Target, the Rap1a immunity protein domain-containing protein from Burkholderia: MRTRYKAAAAAFLFATTIGAHAEITTGAKLQEWLSSNDGALHLAATMYIVGVLDDDGVLQAAEMKGLMKPDQAPRHLCASGKAKGPELQQSVARMLNERPELKRMPAVLAVRAALARDYPCS

Starting antibody Fv, numbered sequentially along each chain: VH: EVQLVQSGAEVKKPGASVKVSCKASGYTSDLYFMHWVRQAPGQGLEWIGGIFVGVNFTKYRRKFQGRVTMTADTSTSTVYMELSSLRSEDTAVYYCTRLEYRDDGIFFAYWGQGTLVTVSS VL: DVQVTQSPSSLSASVGDRVTITCRSSQSTHGYDGNDDLSWYLHKPGKAPQLLIYGASNRASGVPDRFSGSGSGTDFTLTISSLQPEDFATYYCLQLDEFLYTFGQGTKVEIK

The two are predicted to dock like this:
């Protein structure tokens, strides 16, 4: 779900709430996490990337069970078993540096582009 | 220079489907955004949706969700848009356009020539 | 959904006139980085749309200096400082909202 939200700072007043929405993790935010010296932010980046891989596995299983048509799902990822956390982070960091337009977009697009490029299924 | 060449005009009956192709000629990349935009007679431009080629991720305008499917064949540098359950109001010229990027923004610089789809009884 | 409204819907003008077209979004579409991804296109019957302005204010390659864009947040303006015969067309703004693209309804610029 996308929501751009300018009043985020004001939301600290309440619960009075109005307009606070879940925010999509952008490529820029993921890049910030990947480039941080903060171990918690590095963990957040790793868990985001692993979450994309886990979701891809679920989508693949749904396709195999006939619950999804092949053209309704993103291209399958094959990084599991080929790369570990640091290698996955490095792949995604390179993609965000090389394709800055992905910083404005949902971070999942940068993750999928990076892993499809660096760990192709065939 | 990128050129986008679309398939030819189509005439369809209500309830049918149409599949329009868009081929990038000369130069290809496995990783790019292709979008589809239409213009019905007397109407403005309307964005339909897009596909991130290479990743095969799609996003559609809500009114088309469920009736449109976008796919790509990277071996032929061709993107397809299929629109089903056609109605007379789907009569329009359909354009493909490729998203371009610079440090200071994103935009549609390259467009296909357009494909007229006519839906009539 | 974001609605994008152009004003005016049409106008009549003469060669040499200054033309101003506005584009207003029902919601601000600032991203997390604060950028306004708004672009302006020219469209003539039988031809594909042509990019004029991107990033609210950057002229595309080959676009004459008489075209300029300004604005931020929810309000944007395209200005044609001295209208030329080839400028009679319909103009559209386009706004990005989380990988969704919304065109304004268009502004037809006709010869007076």
């Amino acid at each position: 779900m996308r929501t751009r939200y300018k009043a985020a700072a004001a939301a600290f007043l309440f619960a009075t709430t109005i307009g606070a929405h879940a925010e999509i993790t952008t490529g820029a935010k993921l890049q910030e996490w990947l480039s941080s010296n903060d171990g918690a932010l590095h963990l957040a980046a790793t868990m985001y990337i692993v979450g994309v891989l886990d979701d891809d596995g679920v989508l693949q299983a749904a396709e195999m069970k006939g619950l999804m048509k092949p053209d309704q799902a993103p291209r399958h990822l094959c990084a599991s078993g080929k790369a570990k956390g640091p290698e996955l982070q490095q792949s995604v960091a390179r993609m965000l540096n090389e394709r800055p337009e992905l910083k404005r977009m949902p971070a999942v697009l940068a993750v999928r582009a990076a892993l499809a490029r660096d760990y192709p299924c065939s | 220079e990128v050129q986008l060449v679309q398939s030819g005009a189509e005439v369809k009956k209500p309830g049918a489907s149409v599949k329009v192709s868009c081929k990038a000629s000369g130069y290809t990349s496995d990783l790019y955004f292709m979008h589809w935009v239409r213009q019905a007679p007397g109407q403005g431009l309307e964005w339909i949706g897009g596909i991130f080629v290479g990743v095969n991720f799609t996003k559609y305008r809500r009114k088309f969700q469920g009736r449109v499917t976008m796919t790509a064949d990277t071996s032929t540098s061709t993107v397809y848009m299929e629109l089903s359950s056609l109605r007379s109001e789907d009569t329009a010229v359909y354009y493909c356009t490729r998203l371009e990027y610079r440090d200071d923004g994103i935009f549609f610089a390259y467009w296909g020539q357009g494909t007229l789809v006519t839906v009539s009884s | 959904d974001v609605q994008v409204t152009q004003s005016p819907s049409s106008l009549s003008a003469s060669v040499g006139d200054r033309v101003t077209i506005t584009c207003r979004s029902s919601q601000s579409t600032h991203g997390y980085d604060g950028n306004d991804d708004l672009s302006w296109y020219l469209h003539k019957p039988g031809k594909a749309p042509q990019l004029l302005i991107y990033g609210a204010s950057n002229r595309a390659s080959g676009v004459p200096d008489r075209f300029s864009g300004s604005g931020s947040g929810t309000d944007f303006t395209l200005t044609i400082s001295s209208l030329q015969p080839e400028d009679f067309a319909t103009y559209y703004c386009l706004q990005l909202d989380e990988f969704l693209y919304t065109f304004g309804q268009g502004t037809k610029v006709e010869i007076k």

All structures and binding changes here are computed predictions, not laboratory measurements.

## Round 1: heavy 56 and light 27

Q: Heavy Asn56 in CDR-H2 rests against target Pro74, while light Gln27 in CDR-L1 has no lasting contact. What happens to binding with heavy Asn56→Tyr/light Gln27→Trp?

A: Predicted binding falls sharply, so the starting design remains the template. The variant cannot be placed reliably on the target, and neither mutation can be blamed individually.

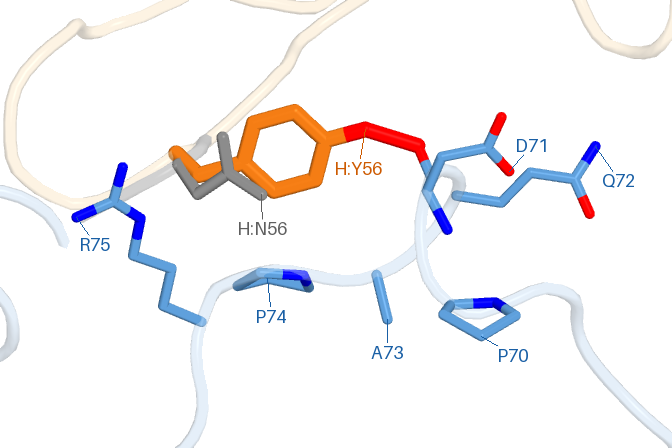
Heavy Asn56→Tyr beside target Pro70 through Arg75, with the old side chain gray, the new one orange and target residues blue. Here and below, any dashes link polar atoms that lie close in one sampled model; the text goes by what most predictions agree on, which may be fewer bonds.

## Round 2: heavy 106

Q: Heavy Ile106 in CDR-H3 only grazes target Glu101. Is the Ile106→Phe variant a tighter or looser binder than the template?

A: It is predicted to be much tighter and becomes the template. Phe106 lies against target Glu101, Arg104 and Met105, suggesting that its broad ring covers surface isoleucine cannot reach. Meanwhile, light Tyr32 trades target Thr26 for Lys103, and light Asp33 loses its salt bridge to target Arg104.

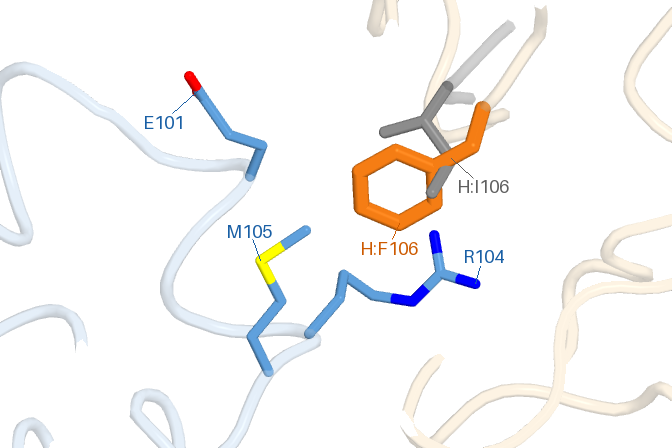
Heavy Ile106→Phe with target Glu101, Arg104 and Met105.

## Round 3: light 97

Q: Light Asp97 in CDR-L3 has no regular partner on the target. Which way, if any, does Asp97→Gln move binding?

A: No change is predicted, and the template stays. Light Tyr32 gains a hydrogen bond to target Lys103, but Gln97 itself remains unengaged, which probably explains the tolerance.

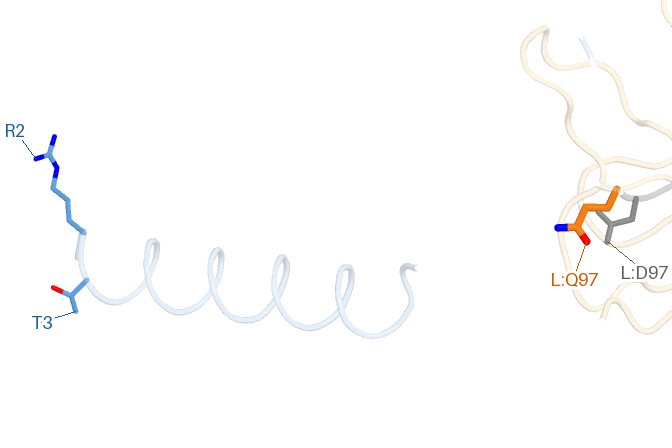
Light Asp97→Gln with target Arg2 and Thr3.

## Round 4: light 97 again

Q: Could light Asp97→Trp, at the same noncontacting position, weaken the interaction?

A: Unlikely; predicted binding stays similar, and the template is kept. Tryptophan also finds no lasting contact. Light Asp33 regains its salt bridge to target Arg104 and light Phe99 meets target Met105, without evident benefit.

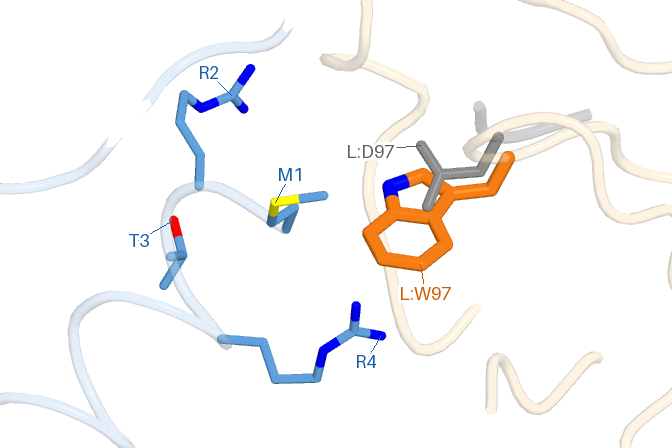
Light Asp97→Trp with target Met1 through Arg4.

## Round 5: light 33

Q: Light Asp33 in CDR-L1 only brushes target Arg104 in the template. What happens to binding with Asp33→Pro?

A: It is expected to stay put, so the template stands. Proline makes no stable contact, and light Tyr32 leaves target Lys103. The negative charge here appears dispensable.

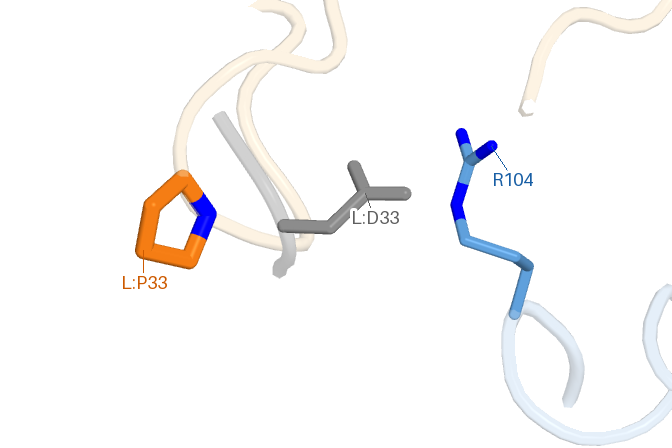
Light Asp33→Pro with target Arg104.

## Round 6: heavy 52

Q: Heavy Phe52 in CDR-H2 sits against target Leu102, Leu109 and Ala113. Does Phe52→Asn give a tighter or looser binder?

A: Much looser, by prediction, and the mutation is dropped. No dependable binding arrangement emerges. A small polar amide is probably a poor substitute for a ring on this hydrophobic patch.

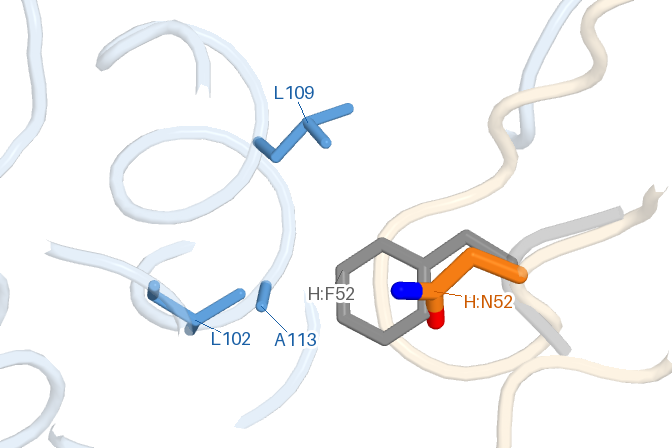
Heavy Phe52→Asn, overlaid on the template's pose, with target Leu102, Leu109 and Ala113.

## Round 7: heavy 32 and light 28

Q: Heavy Tyr32 in CDR-H1 grazes target Arg99, and light Ser28 in CDR-L1 has no consistent contact. Which way, if any, does heavy Tyr32→Val/light Ser28→Asp shift binding?

A: Modelled binding holds level, and the template is unchanged. Neither new residue engages the target, suggesting both positions are peripheral. Heavy Asn56 gains contact with target Arg75 and a hydrogen bond to the target Ala73 backbone, while heavy Leu31 loses target Ala113.

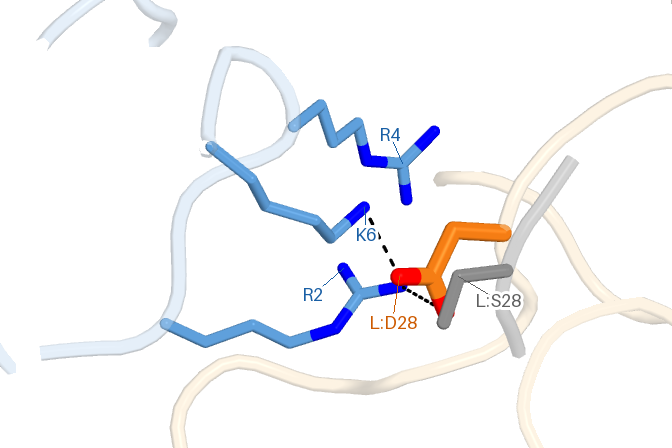
Light Ser28→Asp with target Arg2, Arg4 and Lys6.

## Round 8: light 96

Q: Light Leu96 in CDR-L3 makes no sustained target contact. Could Leu96→Glu weaken the interaction?

A: Yes, a large loss is predicted, so leucine stays. Glu96 only skims target Arg104. Light Tyr32 loses target Lys103 and Arg104, and heavy Phe33 loses target Leu109, although light Phe99 gains target Met105. Leucine may support neighboring loops in a way a charged residue cannot.

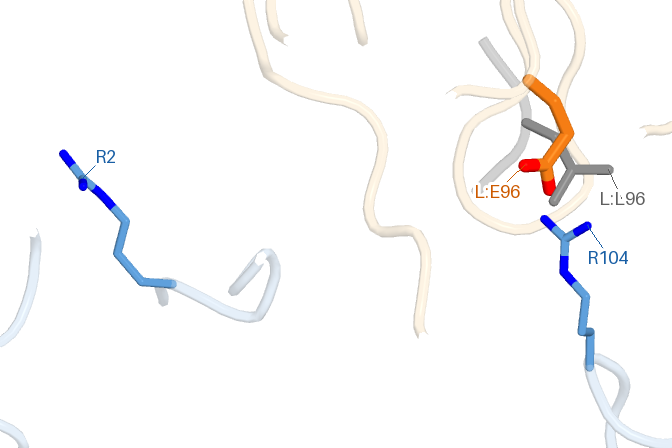
Light Leu96→Glu with target Arg2 and Arg104.

## Round 9: heavy 105

Q: Heavy Gly105 in CDR-H3 lightly touches target Arg104. What happens to binding with Gly105→Tyr?

A: Predicted binding goes up, and Tyr105 joins the template. Tyrosine's contact with target Arg104 is also marginal, so the contacts do not explain the gain.

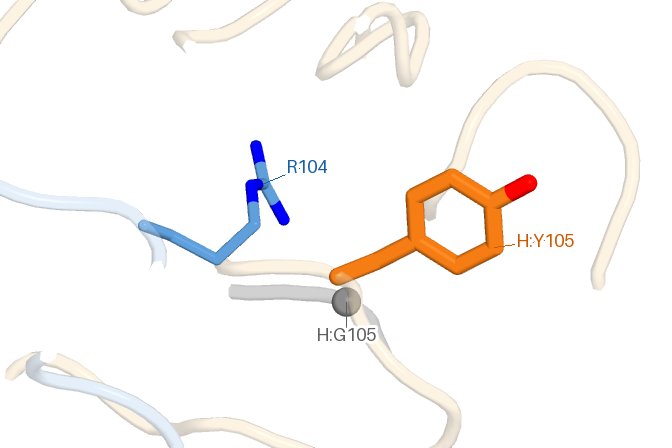
Heavy Gly105→Tyr with target Arg104.

## Round 10: heavy 52 and 104

Q: Heavy Phe52 covers target Leu102, Leu109 and Ala113, while the backbone of heavy Asp104 in CDR-H3 hydrogen-bonds to target Arg104. Is heavy Phe52→Leu/Asp104→Asn tighter or looser than the template?

A: It is computed to be far looser and is set aside. Asn104 keeps the hydrogen bond, but Leu52 holds only target Leu109. Heavy Phe33 loses target Leu102 and Leu109, and heavy Leu31 loses target Met95. Given round 6, the missing ring is the likelier cause, though this pair does not isolate it.

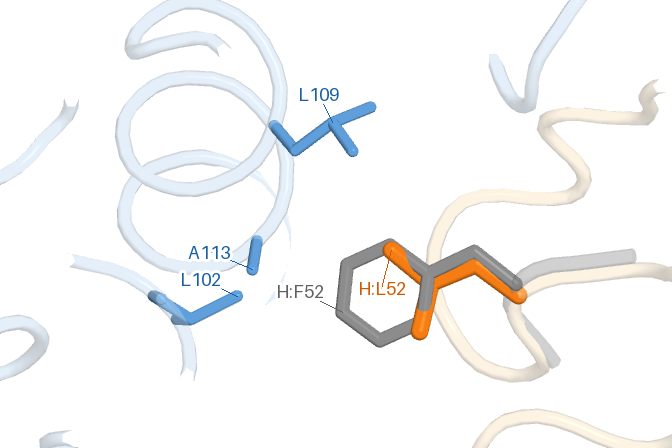
Heavy Phe52→Leu with target Leu102, Leu109 and Ala113.

## Round 11: heavy 106 and light 32

Q: Heavy Phe106 contacts target Glu101, Arg104 and Met105. Light Tyr32 in CDR-L1 now lies against target Ile24, Thr26, Arg104, Met105 and Pro106. In which direction, if any, does heavy Phe106→Tyr/light Tyr32→Val move binding?

A: No shift is predicted, and the template stays. Tyr106 keeps the ring's contacts and adds a hydrogen bond to the target Glu101 backbone. Light Val32 disengages, and heavy Tyr101 loses target Arg104. Both mutations may be neutral, or a gain may offset a loss.

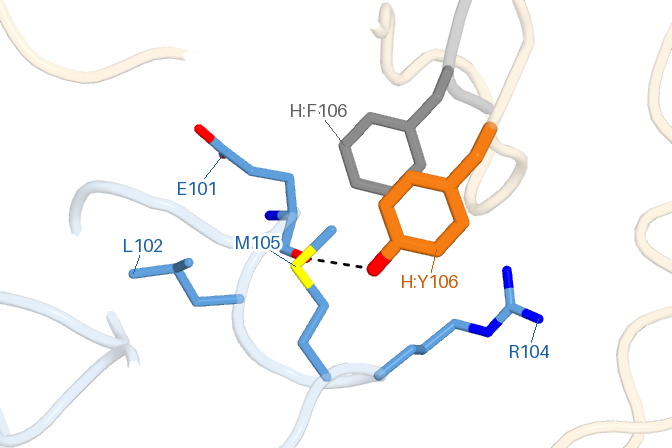
Heavy Phe106→Tyr with target Glu101, Leu102, Arg104 and Met105.

## Round 12: heavy 57

Q: Heavy Phe57 in CDR-H2 leans on target Leu109. Could Phe57→Ile weaken the interaction?

A: Unlikely; modelled binding is similar, and the template is retained. Ile57 reaches target Leu109 and Arg112, so a nonaromatic hydrophobic side chain seems sufficient.

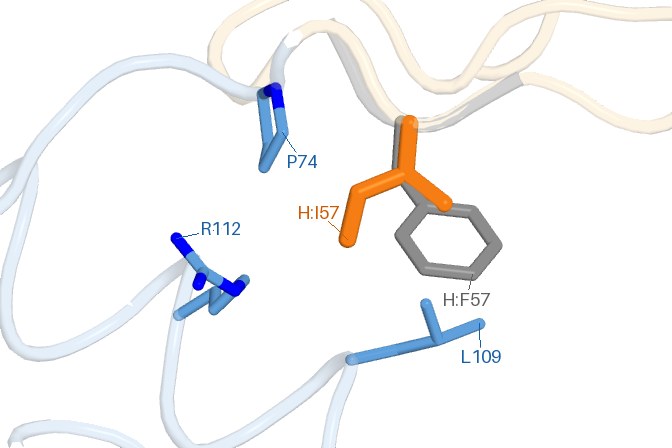
Heavy Phe57→Ile with target Pro74, Leu109 and Arg112.

## Round 13: heavy 33

Q: Heavy Phe33 in CDR-H1 nestles against target Leu102, Met105 and Leu109. What happens to binding with Phe33→Tyr?

A: It is predicted to drop steeply, so phenylalanine stays. Tyr33 merely brushes target Met105, which light Phe99 now contacts. Heavy Phe52 loses target Ala113, and heavy Tyr101 loses target Arg104. The added hydroxyl probably lacks room or a polar partner on this nonpolar surface.

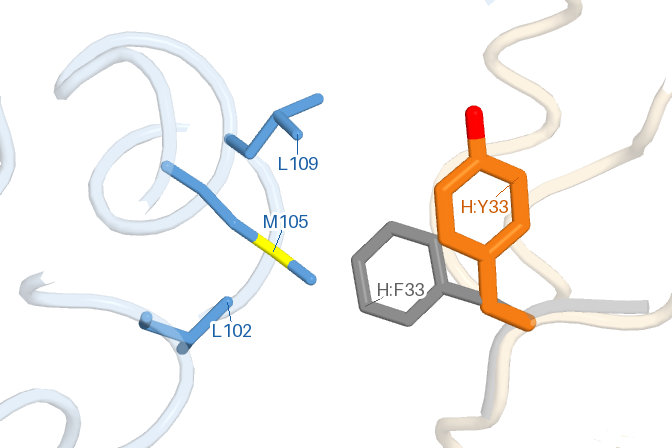
Heavy Phe33→Tyr with target Leu102, Met105 and Leu109.

## Round 14: heavy 29 and 57

Q: Heavy Ser29 in CDR-H1 just reaches target Arg99, and heavy Phe57 rests on target Leu109. Does heavy Ser29→Asp/Phe57→Met bind more tightly or more loosely?

A: More tightly, by prediction, and both mutations enter the template. Asp29 forms a salt bridge with target Arg99, and Met57 spans target Pro74, Leu109 and Arg112, though heavy Tyr101 loses target Arg104. The charge pairing, methionine's flexible fit or both could be responsible.

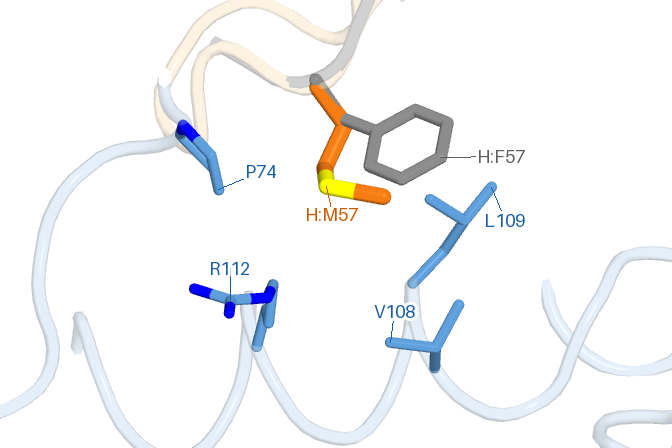
Heavy Phe57→Met with target Pro74, Val108, Leu109 and Arg112.

## Round 15: heavy 33 and 55

Q: Heavy Phe33 contacts target Leu102, Met105 and Leu109. Heavy Val55 in CDR-H2 touches target Arg112 and Ala113 and shares a backbone-to-backbone hydrogen bond with target Arg75. Which way, if any, does heavy Phe33→Ile/Val55→Leu move binding?

A: Downward: predicted binding deteriorates, and the template stands. Leu55 keeps valine's contacts and adds target Leu109, but Ile33 retains only target Met105. Heavy Leu31 and Phe52 both lose target Ala113, and Leu31 also loses target Met95. Thinner hydrophobic packing may outweigh new hydrogen bonds from heavy Asn56 to the target backbone at Asp71 and Ala73, although neither mutation is tested alone.

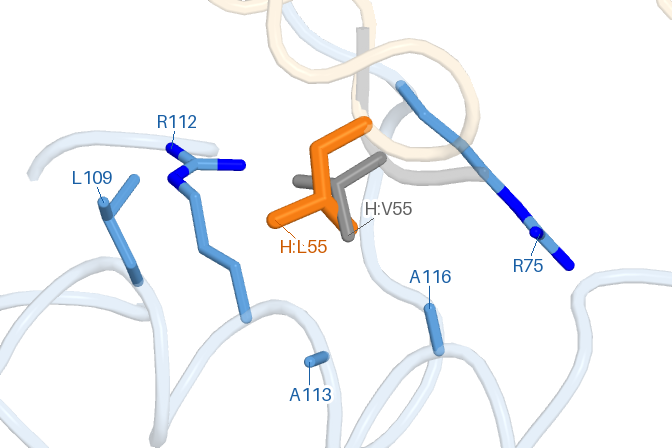
Heavy Val55→Leu with target Arg75, Leu109, Arg112 and Ala113.

## What the target wants

The best design carries heavy Ser29→Asp/Phe57→Met/Gly105→Tyr/Ile106→Phe. Its interface is modelled with confidence, and its predicted binding is far better than the start's.

Final sequence: VH: EVQLVQSGAEVKKPGASVKVSCKASGYTDDLYFMHWVRQAPGQGLEWIGGIFVGVNMTKYRRKFQGRVTMTADTSTSTVYMELSSLRSEDTAVYYCTRLEYRDDYFFFAYWGQGTLVTVSS VL: DVQVTQSPSSLSASVGDRVTITCRSSQSTHGYDGNDDLSWYLHKPGKAPQLLIYGASNRASGVPDRFSGSGSGTDFTLTISSLQPEDFATYYCLQLDEFLYTFGQGTKVEIK

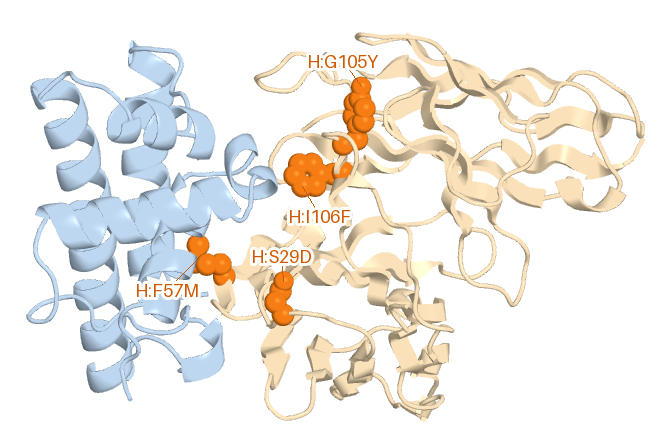
The final complex, with the target pale blue, the binder pale orange and side chains that differ from the start as orange spheres.

The predictions favor phenylalanine at heavy 33 and 52, covering the hydrophobic patch of target Leu102, Met105, Leu109 and Ala113. They also favor an aromatic ring at heavy 106, against target Glu101, Arg104 and Met105, and tyrosine at heavy 105 for unclear reasons. Heavy 57 accepts several hydrophobic shapes, and the best result pairs methionine there with heavy Asp29 facing target Arg99.

Around this core, the best design keeps backbone hydrogen bonds from heavy Gly54 and Val55 to target Arg75, and a salt bridge from light Asp37 to target Arg104, though their individual value is untested. Light 33 and 97 tolerate the mutations tried but gain nothing. The predictions argue against smaller or more polar side chains at heavy 33 and 52, glutamate at light 96, and the bulky pairing of heavy Tyr56 with light Trp27.